Minibinder design review: Treponema FliJ

The starting design is a 70-residue minibinder, two helices joined by a loop, modelled against two helices of the flagellar protein FliJ from Treponema.

Target sequence: MAKKFSFELQDVLDFRNFEKEQAEAELAKALAVETEIQDKLNNIAGQFIALKKTADTLTDFEDIAAANKHKIFLEYQKEELLKELAQAQLVTAQKREVLAEVMKKTTALEKLKEKQQAAYNEKLNKEENDFIDDLANARASNGMHFHQ

Starting binder sequence: MSVIEEIAEEARAEARELVEEFEAKTSDSGGDGSDDKIKRKFYKKLVARARKFFEKLAEVMLAEDEEEEE

Structure prediction before any mutation:
């Protein structure tokens, strides 16, 4: 009957896998923030194009001045979003580093478990082979005697 | 995938390459006080890449507008 292998650090491995799932979720959130900011920059680009089209048709001084003020405001919003995107990318980098560290710990425990499993299996195979050899020796010794 | 989505994916890939370069440099330096100077340089590079992303996005949108006028 085969005996079951038990990994003494299984609870630690399970906790590390939970940490990995949490780190993956945090990375996904950081990437979603980057995408949101890129979408806002897309919107700003569209507003610049729309402003350019209307400003090219203006002839009144007050309308031209208002269009120029709007352009300056859009340029300010653009520059702030560029800085926000860079900051979000730094957060993503941090989350990737956390995930990489947890993955290293998880991988180390997985490799340890594999080594202990192999050692356990080798021990069982040796014990089984020794038992079979003992039976063969007992039968080979002038042991045609017994009938039971 | 749209041209705009392709530009966004390219920008993210370029930012990731910069992050990997930064991580290699901080790992070699041992993570002491020189990291602040490296971080500021890295941040400036990220902002410059974000500006290139915006310029490329605006260029594509302008080209699409001119096509619609035809």
């Amino acid at each position: 009957m085969a005996k079951k292998f038990s990994f003494e650090l299984q609870d630690v491995l399970d906790f590390r896998n939970f940490e990995k799932e949490q780190a993956e979720a945090e990375l996904a959130k950081a990437l979603a923030v980057e995408t949101e900011i890129q979408d806002k920059l897309n919107n700003i680009a569209g507003q610049f194009i729309a402003l350019k089209k209307t400003a090219d048709t203006l002839t009144d001084f007050e309308d031209i001045a208002a269009a120029n003020k709007h352009k300056i405001f859009l340029e300010y919003q653009k520059e702030e979003l560029l800085k926000e995107l860079a900051q979000a990318q730094l957060v993503t980098a941090q989350k990737r580093e956390v995930l990489a560290e947890v993955m290293k710990k998880t991988t180390a425990l997985e490799k340890l478990k594999e080594k202990q499993q192999a050692a356990y299996n080798e021990k069982l195979n040796k014990e089984e082979n020794d038992f079979i050899d003992d039976l063969a020796n007992a039968r080979a010794s002038n042991g045609m005697h017994f009938h039971q | 995938m749209s041209v705009i989505e392709e530009i966004a994916e390219e920008a993210r890939a370029e930012a990731r390459e910069l992050v990997e370069e930064f991580e290699a440099k901080t790992s070699d330096s041992g993570g002491d006080g020189s990291d602040d100077k490296i971080k500021r340089k890295f941040y400036k590079k990220l902002v410059a890449r974000a500006r290139k992303f915006f310029e490329k996005l605006a260029e594509v949108m302008l080209a699409e507008d001119e096509e619609e006028e035809e």

The binder's first helix runs from Arg12, hydrogen-bonded to target Gln38, to Glu23, near target Glu97. Its second helix lays Phe42, Tyr43, Leu46 and Ala50 along the target stretch from Leu82 to Leu90, sets Phe54 among mostly nonpolar side chains, and forms salt bridges from Arg51 to target Glu79 and from Asp65 to target Lys53.

Nothing here has been assayed: all structures and effects on binding are model predictions. Each round makes substitutions in the baseline, the best binder so far, and is compared with it.

Round 1. Ala8Met replaces a first-helix alanine that only grazes target Gln38. Predicted affinity increases greatly, and this becomes the baseline. Met8 lies against target Gln38, Asp39 and Asn42, with a backbone hydrogen bond involving Gln38, while binder Tyr43 gains a hydrogen bond to the backbone of target Lys83. The long, flexible side chain probably covers surface that alanine cannot reach.

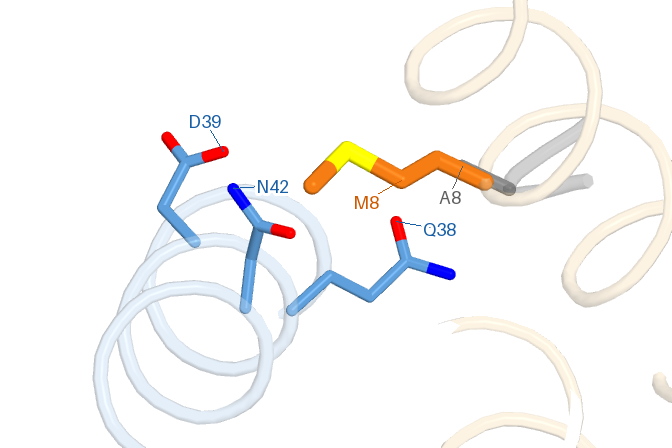
Ala8Met beside target Gln38, Asp39 and Asn42, with the old side chain in gray, the new one in orange and target residues in blue. Here and below, any dashes link polar atoms that lie close in one sampled model; the description keeps to bonds found in a majority of the models.

Round 2. Leu46Phe + Phe53Leu exchanges two second-helix side chains, the leucine touching target Ala86, Gln89 and Leu90, the phenylalanine target Gln38 and Leu41. The variant ranks lower. Phe46 keeps the same partners and binder Phe22 reaches target Leu90, but Leu53 loses target Leu41 and Met8 loses its hydrogen bond. Reduced nonpolar coverage at position 53 is a plausible, unisolated cause.

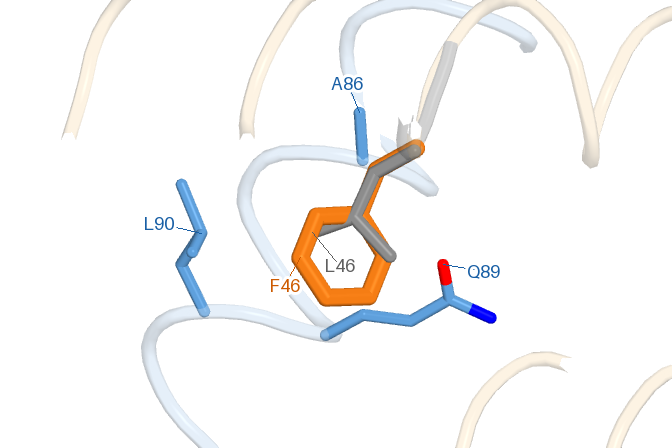
Leu46Phe with target Ala86, Gln89 and Leu90.

Round 3. Met8Leu + Arg12Glu + Tyr43Ala alters the methionine beside target Gln38, an arginine now hydrogen-bonded to target Thr35, and the tyrosine that meets target Lys83, Ala86 and Gln87. The calculation strongly disfavors it, and no reliable binding mode emerges. Losing a ring and reversing a charge could each matter, but their effects cannot be separated.

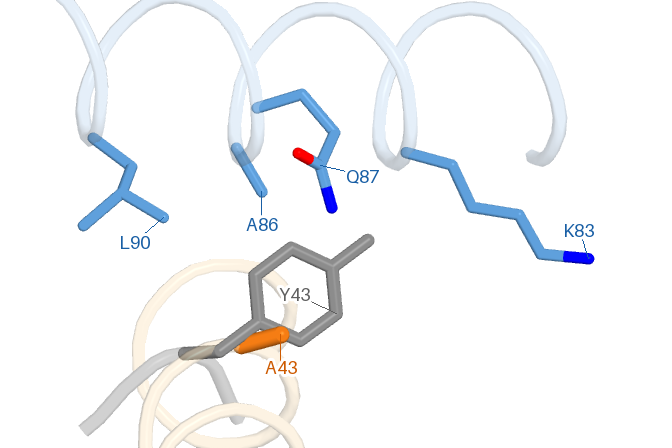
Tyr43Ala with target Lys83, Ala86, Gln87 and Leu90.

Round 4. Glu23Leu removes a first-helix negative charge close to the similarly charged target Glu97. Predicted binding is much weaker. Leu23 makes only glancing contact with Glu97, and binder Met8 slips off target Asp39. Relieving an apparent repulsion is evidently not enough, and these small contact changes do not explain so large a drop.

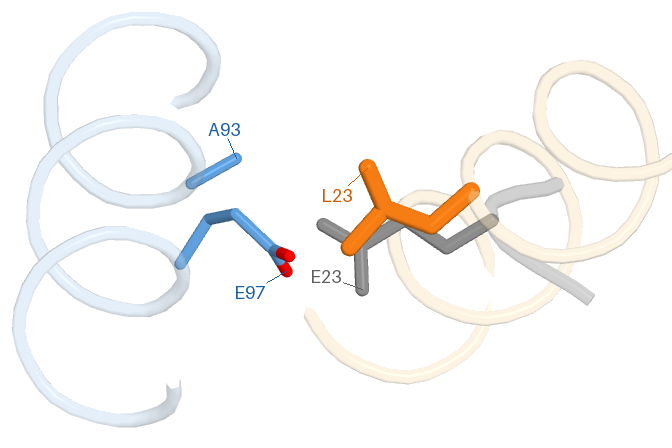
Glu23Leu with target Ala93 and Glu97.

Round 5. Ala11Lys + Leu46Gly + Val47Ile changes an alanine that brushes target Gln38, the leucine over target Ala86, Gln89 and Leu90, and a valine just within reach of target Leu82, Lys83 and Ala86. It underperforms by a wide margin in silico, and its placement is uncertain. Gly46 is a natural suspect, since glycine both removes the side chain and destabilizes helices, though the other substitutions may contribute.

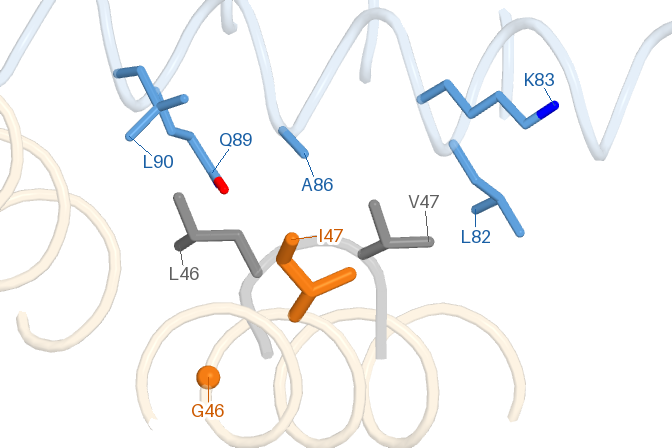
Val47Ile and Leu46Gly, overlaid on the earlier pose, with target Leu82, Lys83, Ala86, Gln89 and Leu90.

Round 6. Arg16Asn + Tyr43Ala replaces an arginine resting against target Arg96, despite their like charges, and the tyrosine bonded to the backbone of target Lys83. The pair ranks far lower and cannot be docked with confidence. Tyr43Ala is shared with round 3, which suggests that the tyrosine matters without proving it.

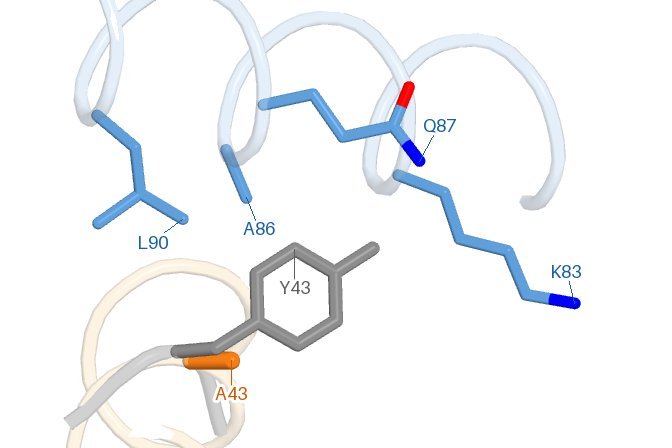
Tyr43Ala beside target Lys83, Ala86, Gln87 and Leu90.

Round 7. Arg16Glu + Leu57Phe reverses the binder's charge next to target Arg96 and enlarges a second-helix leucine touching target Asn42. Predicted affinity decreases sharply, with no dependable pose. Glutamate could in principle pair with Arg96, but any such benefit is either absent or outweighed, perhaps by crowding from the new ring.

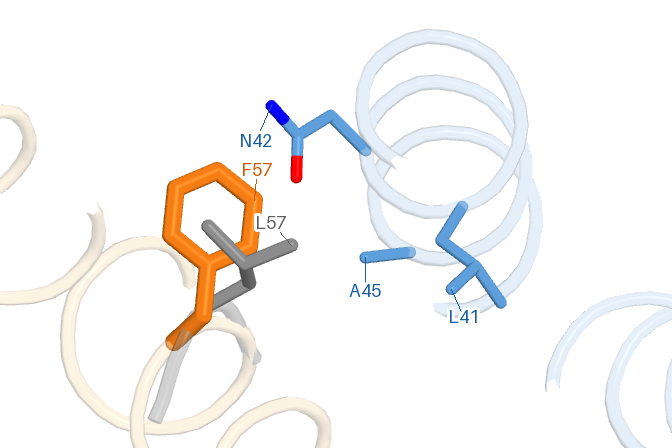
Leu57Phe with target Leu41, Asn42 and Ala45.

Round 8. Phe53Ser + Phe54Asp replaces adjacent rings, the first against target Gln38 and Leu41, the second among target Leu41, Ile44, Ala45, Phe48 and Lys78. The result is heavily disfavored by the calculation, which finds no convincing complex. Small polar residues would leave this largely hydrophobic patch uncovered, and burying an aspartate there would be costly.

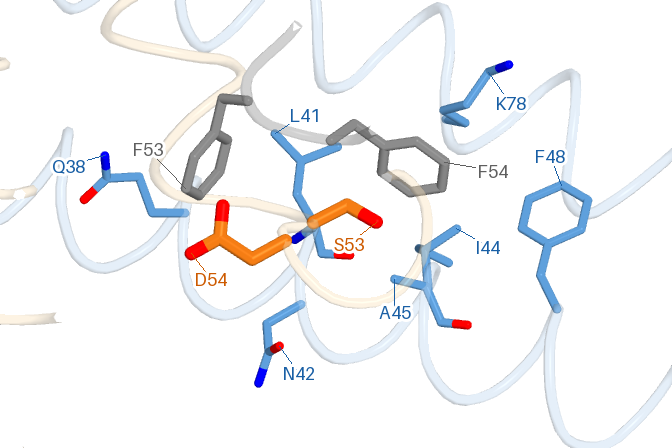
Phe54Asp and Phe53Ser, superposed on the earlier pose, with target Gln38, Leu41, Ile44, Ala45, Phe48 and Lys78.

Round 9. Leu46Met + Ala50Glu changes the leucine facing target Ala86, Gln89 and Leu90 and the alanine tucked against target Leu82 and Leu85. Predicted binding is far weaker, and the binder has no well-defined position. Methionine is a conservative replacement, so a larger, charged residue pressed against leucines seems the likelier problem.

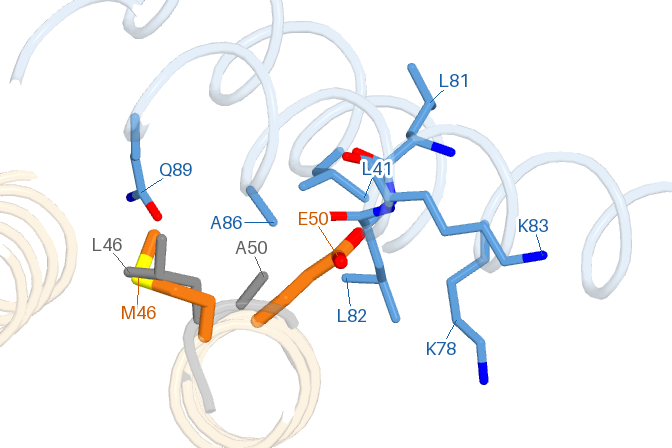
Ala50Glu and Leu46Met, laid onto the earlier pose, with target Leu41, Lys78, Leu82, Ala86 and Gln89.

Round 10. Ala11Gly removes a methyl group that scarcely reaches target Gln38. This single substitution ranks far lower and leaves the docking unresolved. So marginal a contact does not account for the result; glycine may instead loosen the binder's first helix.

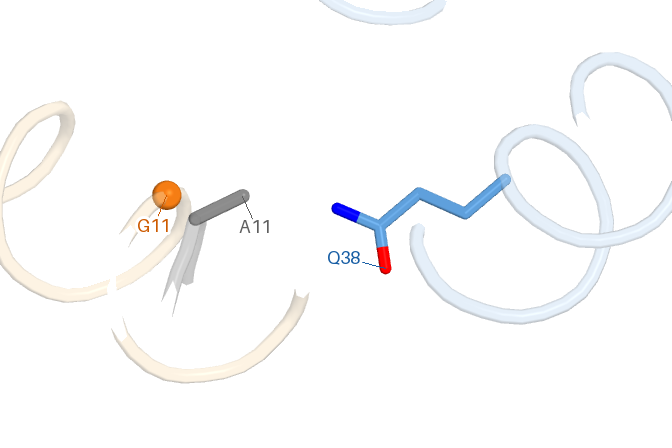
Ala11Gly with target Gln38.

Round 11. Arg12Glu + Arg16Asn replaces the first-helix arginines that meet target Thr35 and Arg96, respectively. The variant underperforms severely in silico and yields no trustworthy pose. Glu12 would put a negative charge near target Glu34, and Asn16 is shorter than arginine and a poorer helix former, so either could be responsible.

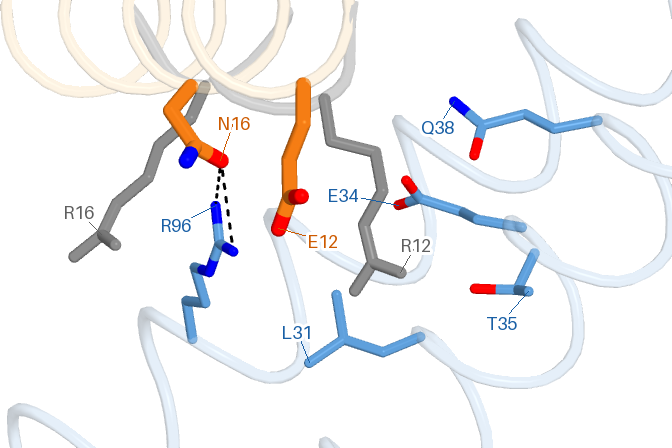
Arg12Glu and Arg16Asn with target Leu31, Glu34, Thr35, Gln38 and Arg96.

Round 12. Ala15Leu + Phe54Gly enlarges a first-helix alanine touching target Gln89 and removes the ring seated by target Leu41, Ile44, Ala45, Phe48 and Lys78. Predicted affinity decreases steeply, and the model cannot settle on a complex. As in round 8, uncovering that patch is the likely cost, although Leu15 is not tested separately.

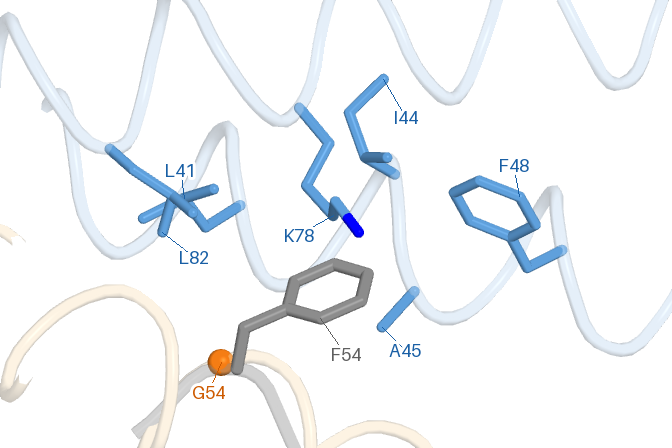
Phe54Gly, overlaid on the earlier pose, with target Leu41, Ile44, Ala45, Phe48, Lys78 and Leu82.

Round 13. Glu23Phe puts an aromatic ring in place of the glutamate near target Glu97. It ranks lower. Phe23 contacts target Ala93, and binder Met8 again loses target Asp39. The added contact may explain why the penalty is milder than with leucine, but both hydrophobic replacements trail glutamate, perhaps because this edge of the interface suits a polar residue.

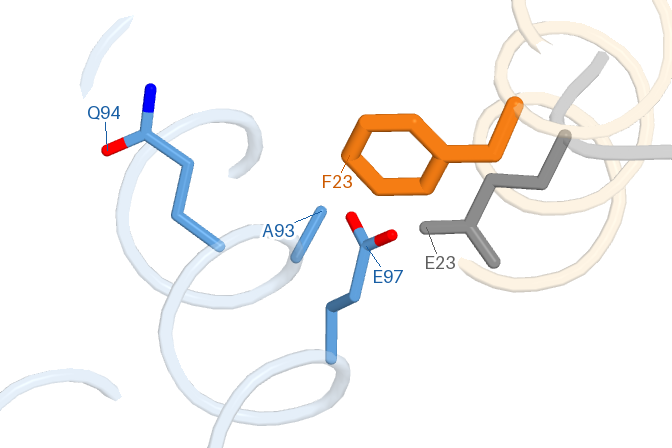
Glu23Phe with target Ala93, Gln94 and Glu97.

Round 14. Arg51His + Phe54Tyr changes the arginine that bridges to target Glu79 and sits by target Lys78 and Leu82, and adds a hydroxyl to the ring in the hydrophobic patch. Predicted binding is much weaker. His51 keeps Leu82 but offers Glu79 only a hydrogen bond, while Tyr54 loses target Ile44 and Phase48 contact. Binder Ala50 and Met61 also lose target Leu85 and Ile49, respectively. The missing salt bridge and a poorer seat for the ring could both contribute.

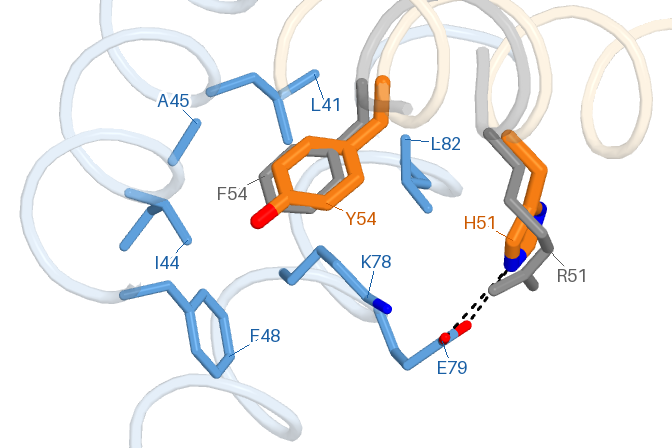
Phe54Tyr and Arg51His with target Leu41, Ile44, Ala45, Phe48, Lys78, Glu79 and Leu82.

Round 15. Ala58Ile + Met61Gln acts late in the second helix, where the alanine skims target Ala45 and Ile49 and the methionine touches those residues plus target Asn42 and Gly46. The pair outperforms the baseline in silico and replaces it. Ile58 rests on Ala45. Gln61 keeps Ala45 and Ile49 while hydrogen-bonding to Asn42 and to the backbones of Asn42 and Gly46, and binder Arg12 gains target Glu34. Fuller packing and an amide suited to polar neighbors may share the credit.

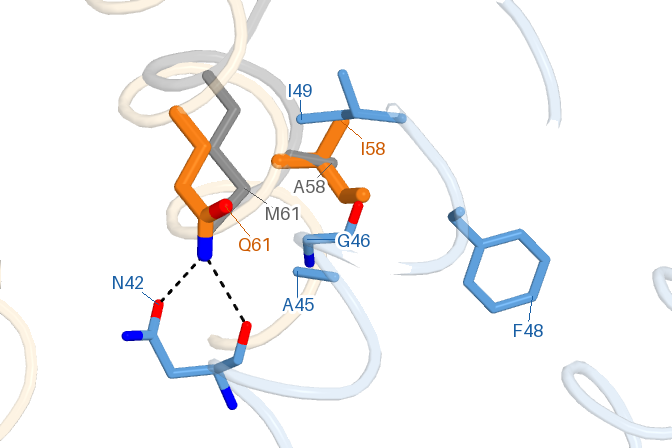
Met61Gln and Ala58Ile with target Asn42, Ala45, Gly46, Phe48 and Ile49.

Round 16. Met8Leu + Arg12Glu + Ala15Leu alters three first-helix residues: the methionine by target Gln38, Asp39 and Asn42, the arginine now engaging target Glu34, Thr35 and Gln38, and the alanine by target Gln89. The calculation strongly disfavors the set and gives no credible placement. Every variant carrying Arg12Glu has fared this way, consistent with repulsion from Glu34, but it never appears alone.

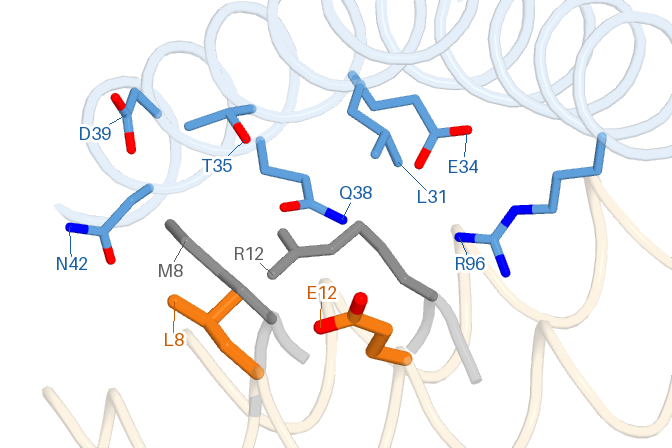
Arg12Glu and Met8Leu with target Glu34, Thr35, Gln38, Asp39 and Asn42.

Round 17. Ile4Val + Arg12Val + Ala50Arg changes an isoleucine in faint contact with target Asn42, the arginine bonded to target Thr35 and Gln38, and the alanine against target Leu82 and Leu85. It ranks far lower, with the binding mode undetermined. Valine cannot make the arginine's side-chain hydrogen bonds, and together with round 9 the result suggests that position 50 has little room for long, charged residues.

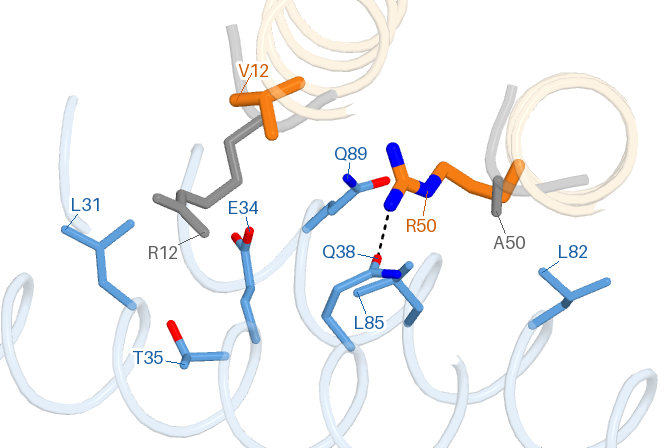
Ala50Arg and Arg12Val, superposed on the earlier pose, with target Glu34, Thr35, Gln38, Leu82 and Leu85.

Round 18. Arg16Gln + Leu46Ser neutralizes the arginine beside target Arg96 and shortens the leucine now touching target Ala86 and Leu90. Predicted affinity decreases. Gln16 contacts target Ala93 and Arg96 without the charge conflict, but Ser46 keeps only Ala86, and binder Tyr43 loses its hydrogen bond to target Lys83. The lost packing plausibly outweighs any electrostatic relief.

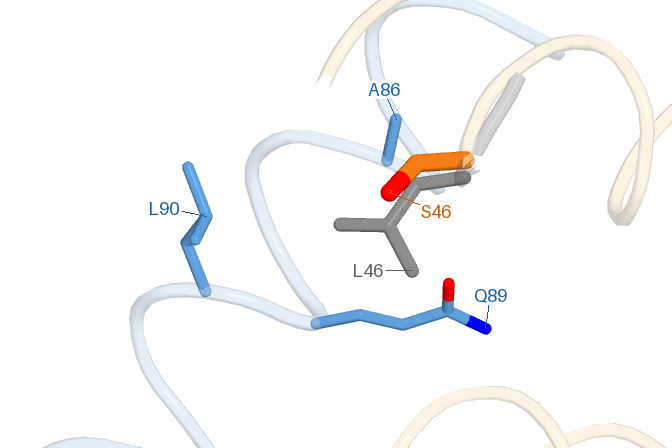
Leu46Ser with target Ala86, Gln89 and Leu90.

Round 19. Ala15Lys + Asp32Gly + Glu55Asp changes the alanine by target Gln89, a loop aspartate and a second-helix glutamate, the latter two having no consistent target contact. Predicted binding is stronger, and the variant becomes the baseline. Lys15 keeps Gln89 and forms a salt bridge with target Glu34, Asp55 forms one with target Lys78, and Gly32 stays off the target. Binder Phe22 gains target Leu90 and Ala93, and binder Thr26 hydrogen-bonds to target Glu97, while Met8 lets go of target Gln38 and Asp39. The new charge pairs are the likeliest benefit, though no substitution is isolated.

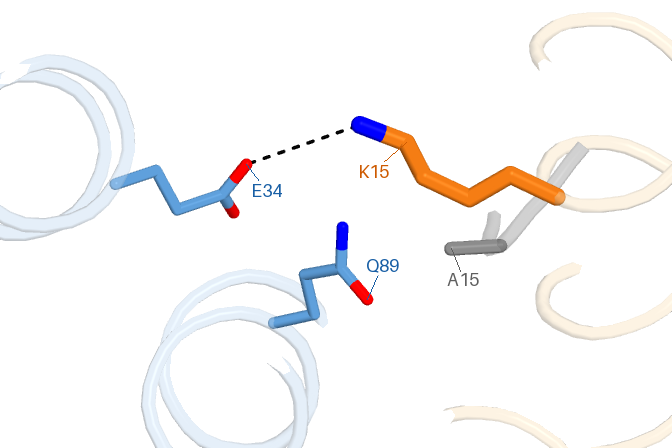
Ala15Lys with target Glu34 and Gln89.

The best design overall is that of round 19, carrying Ala8Met + Ala15Lys + Asp32Gly + Glu55Asp + Ala58Ile + Gln61 in place of Met61. It ranks far higher than the start, and its interface is predicted with confidence.

Final binder sequence: MSVIEEIMEEARAEKRELVEEFEAKTSDSGGGGSDDKIKRKFYKKLVARARKFFDKLIEVQLAEDEEEEE

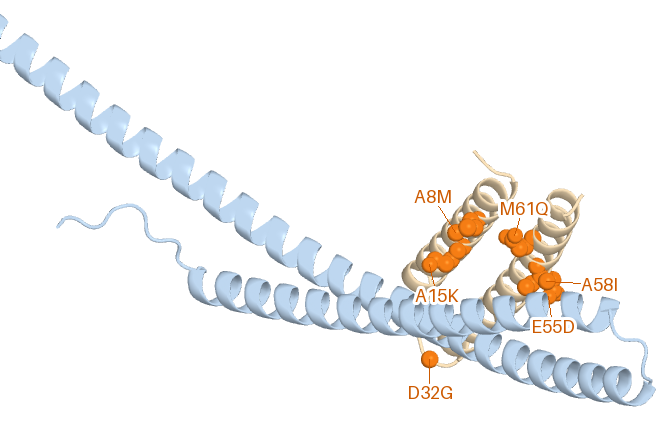
The final complex, with the target in pale blue, the binder in pale orange and side chains that differ from the start as orange spheres.

The predictions favor a hydrophobic center on the binder's second helix. Phe54 covers target Leu41, Ile44, Ala45 and Phe48, followed by Ile58, Gln61 and Leu62 around target Ile49. On the other target helix, the Ala86 to Ala93 stretch takes large nonpolar or aromatic side chains from binder Phe22, Phe42, Tyr43 and Leu46.

Around that center, the favored design pairs opposite charges: binder Lys15 with target Glu34, Arg51 with target Glu79, Asp55 with target Lys78, and Asp65 with target Lys53. Methionine at binder position 8 is the only gain traced to a single substitution, although its early contacts, like the hydrogen bonds of Gln61, are not prominent in the final model.

The clearest things to avoid in the binder, each disfavored on its own, are glycine at position 11 and leucine or phenylalanine at position 23. Combined substitutions argue more tentatively against replacing Phe54, even with tyrosine, shrinking Tyr43, Leu46 or Phe53, putting a long charged residue at position 50, or giving up Arg12. Like charges in proximity are a poor guide here, since no variant that removes them ranks higher.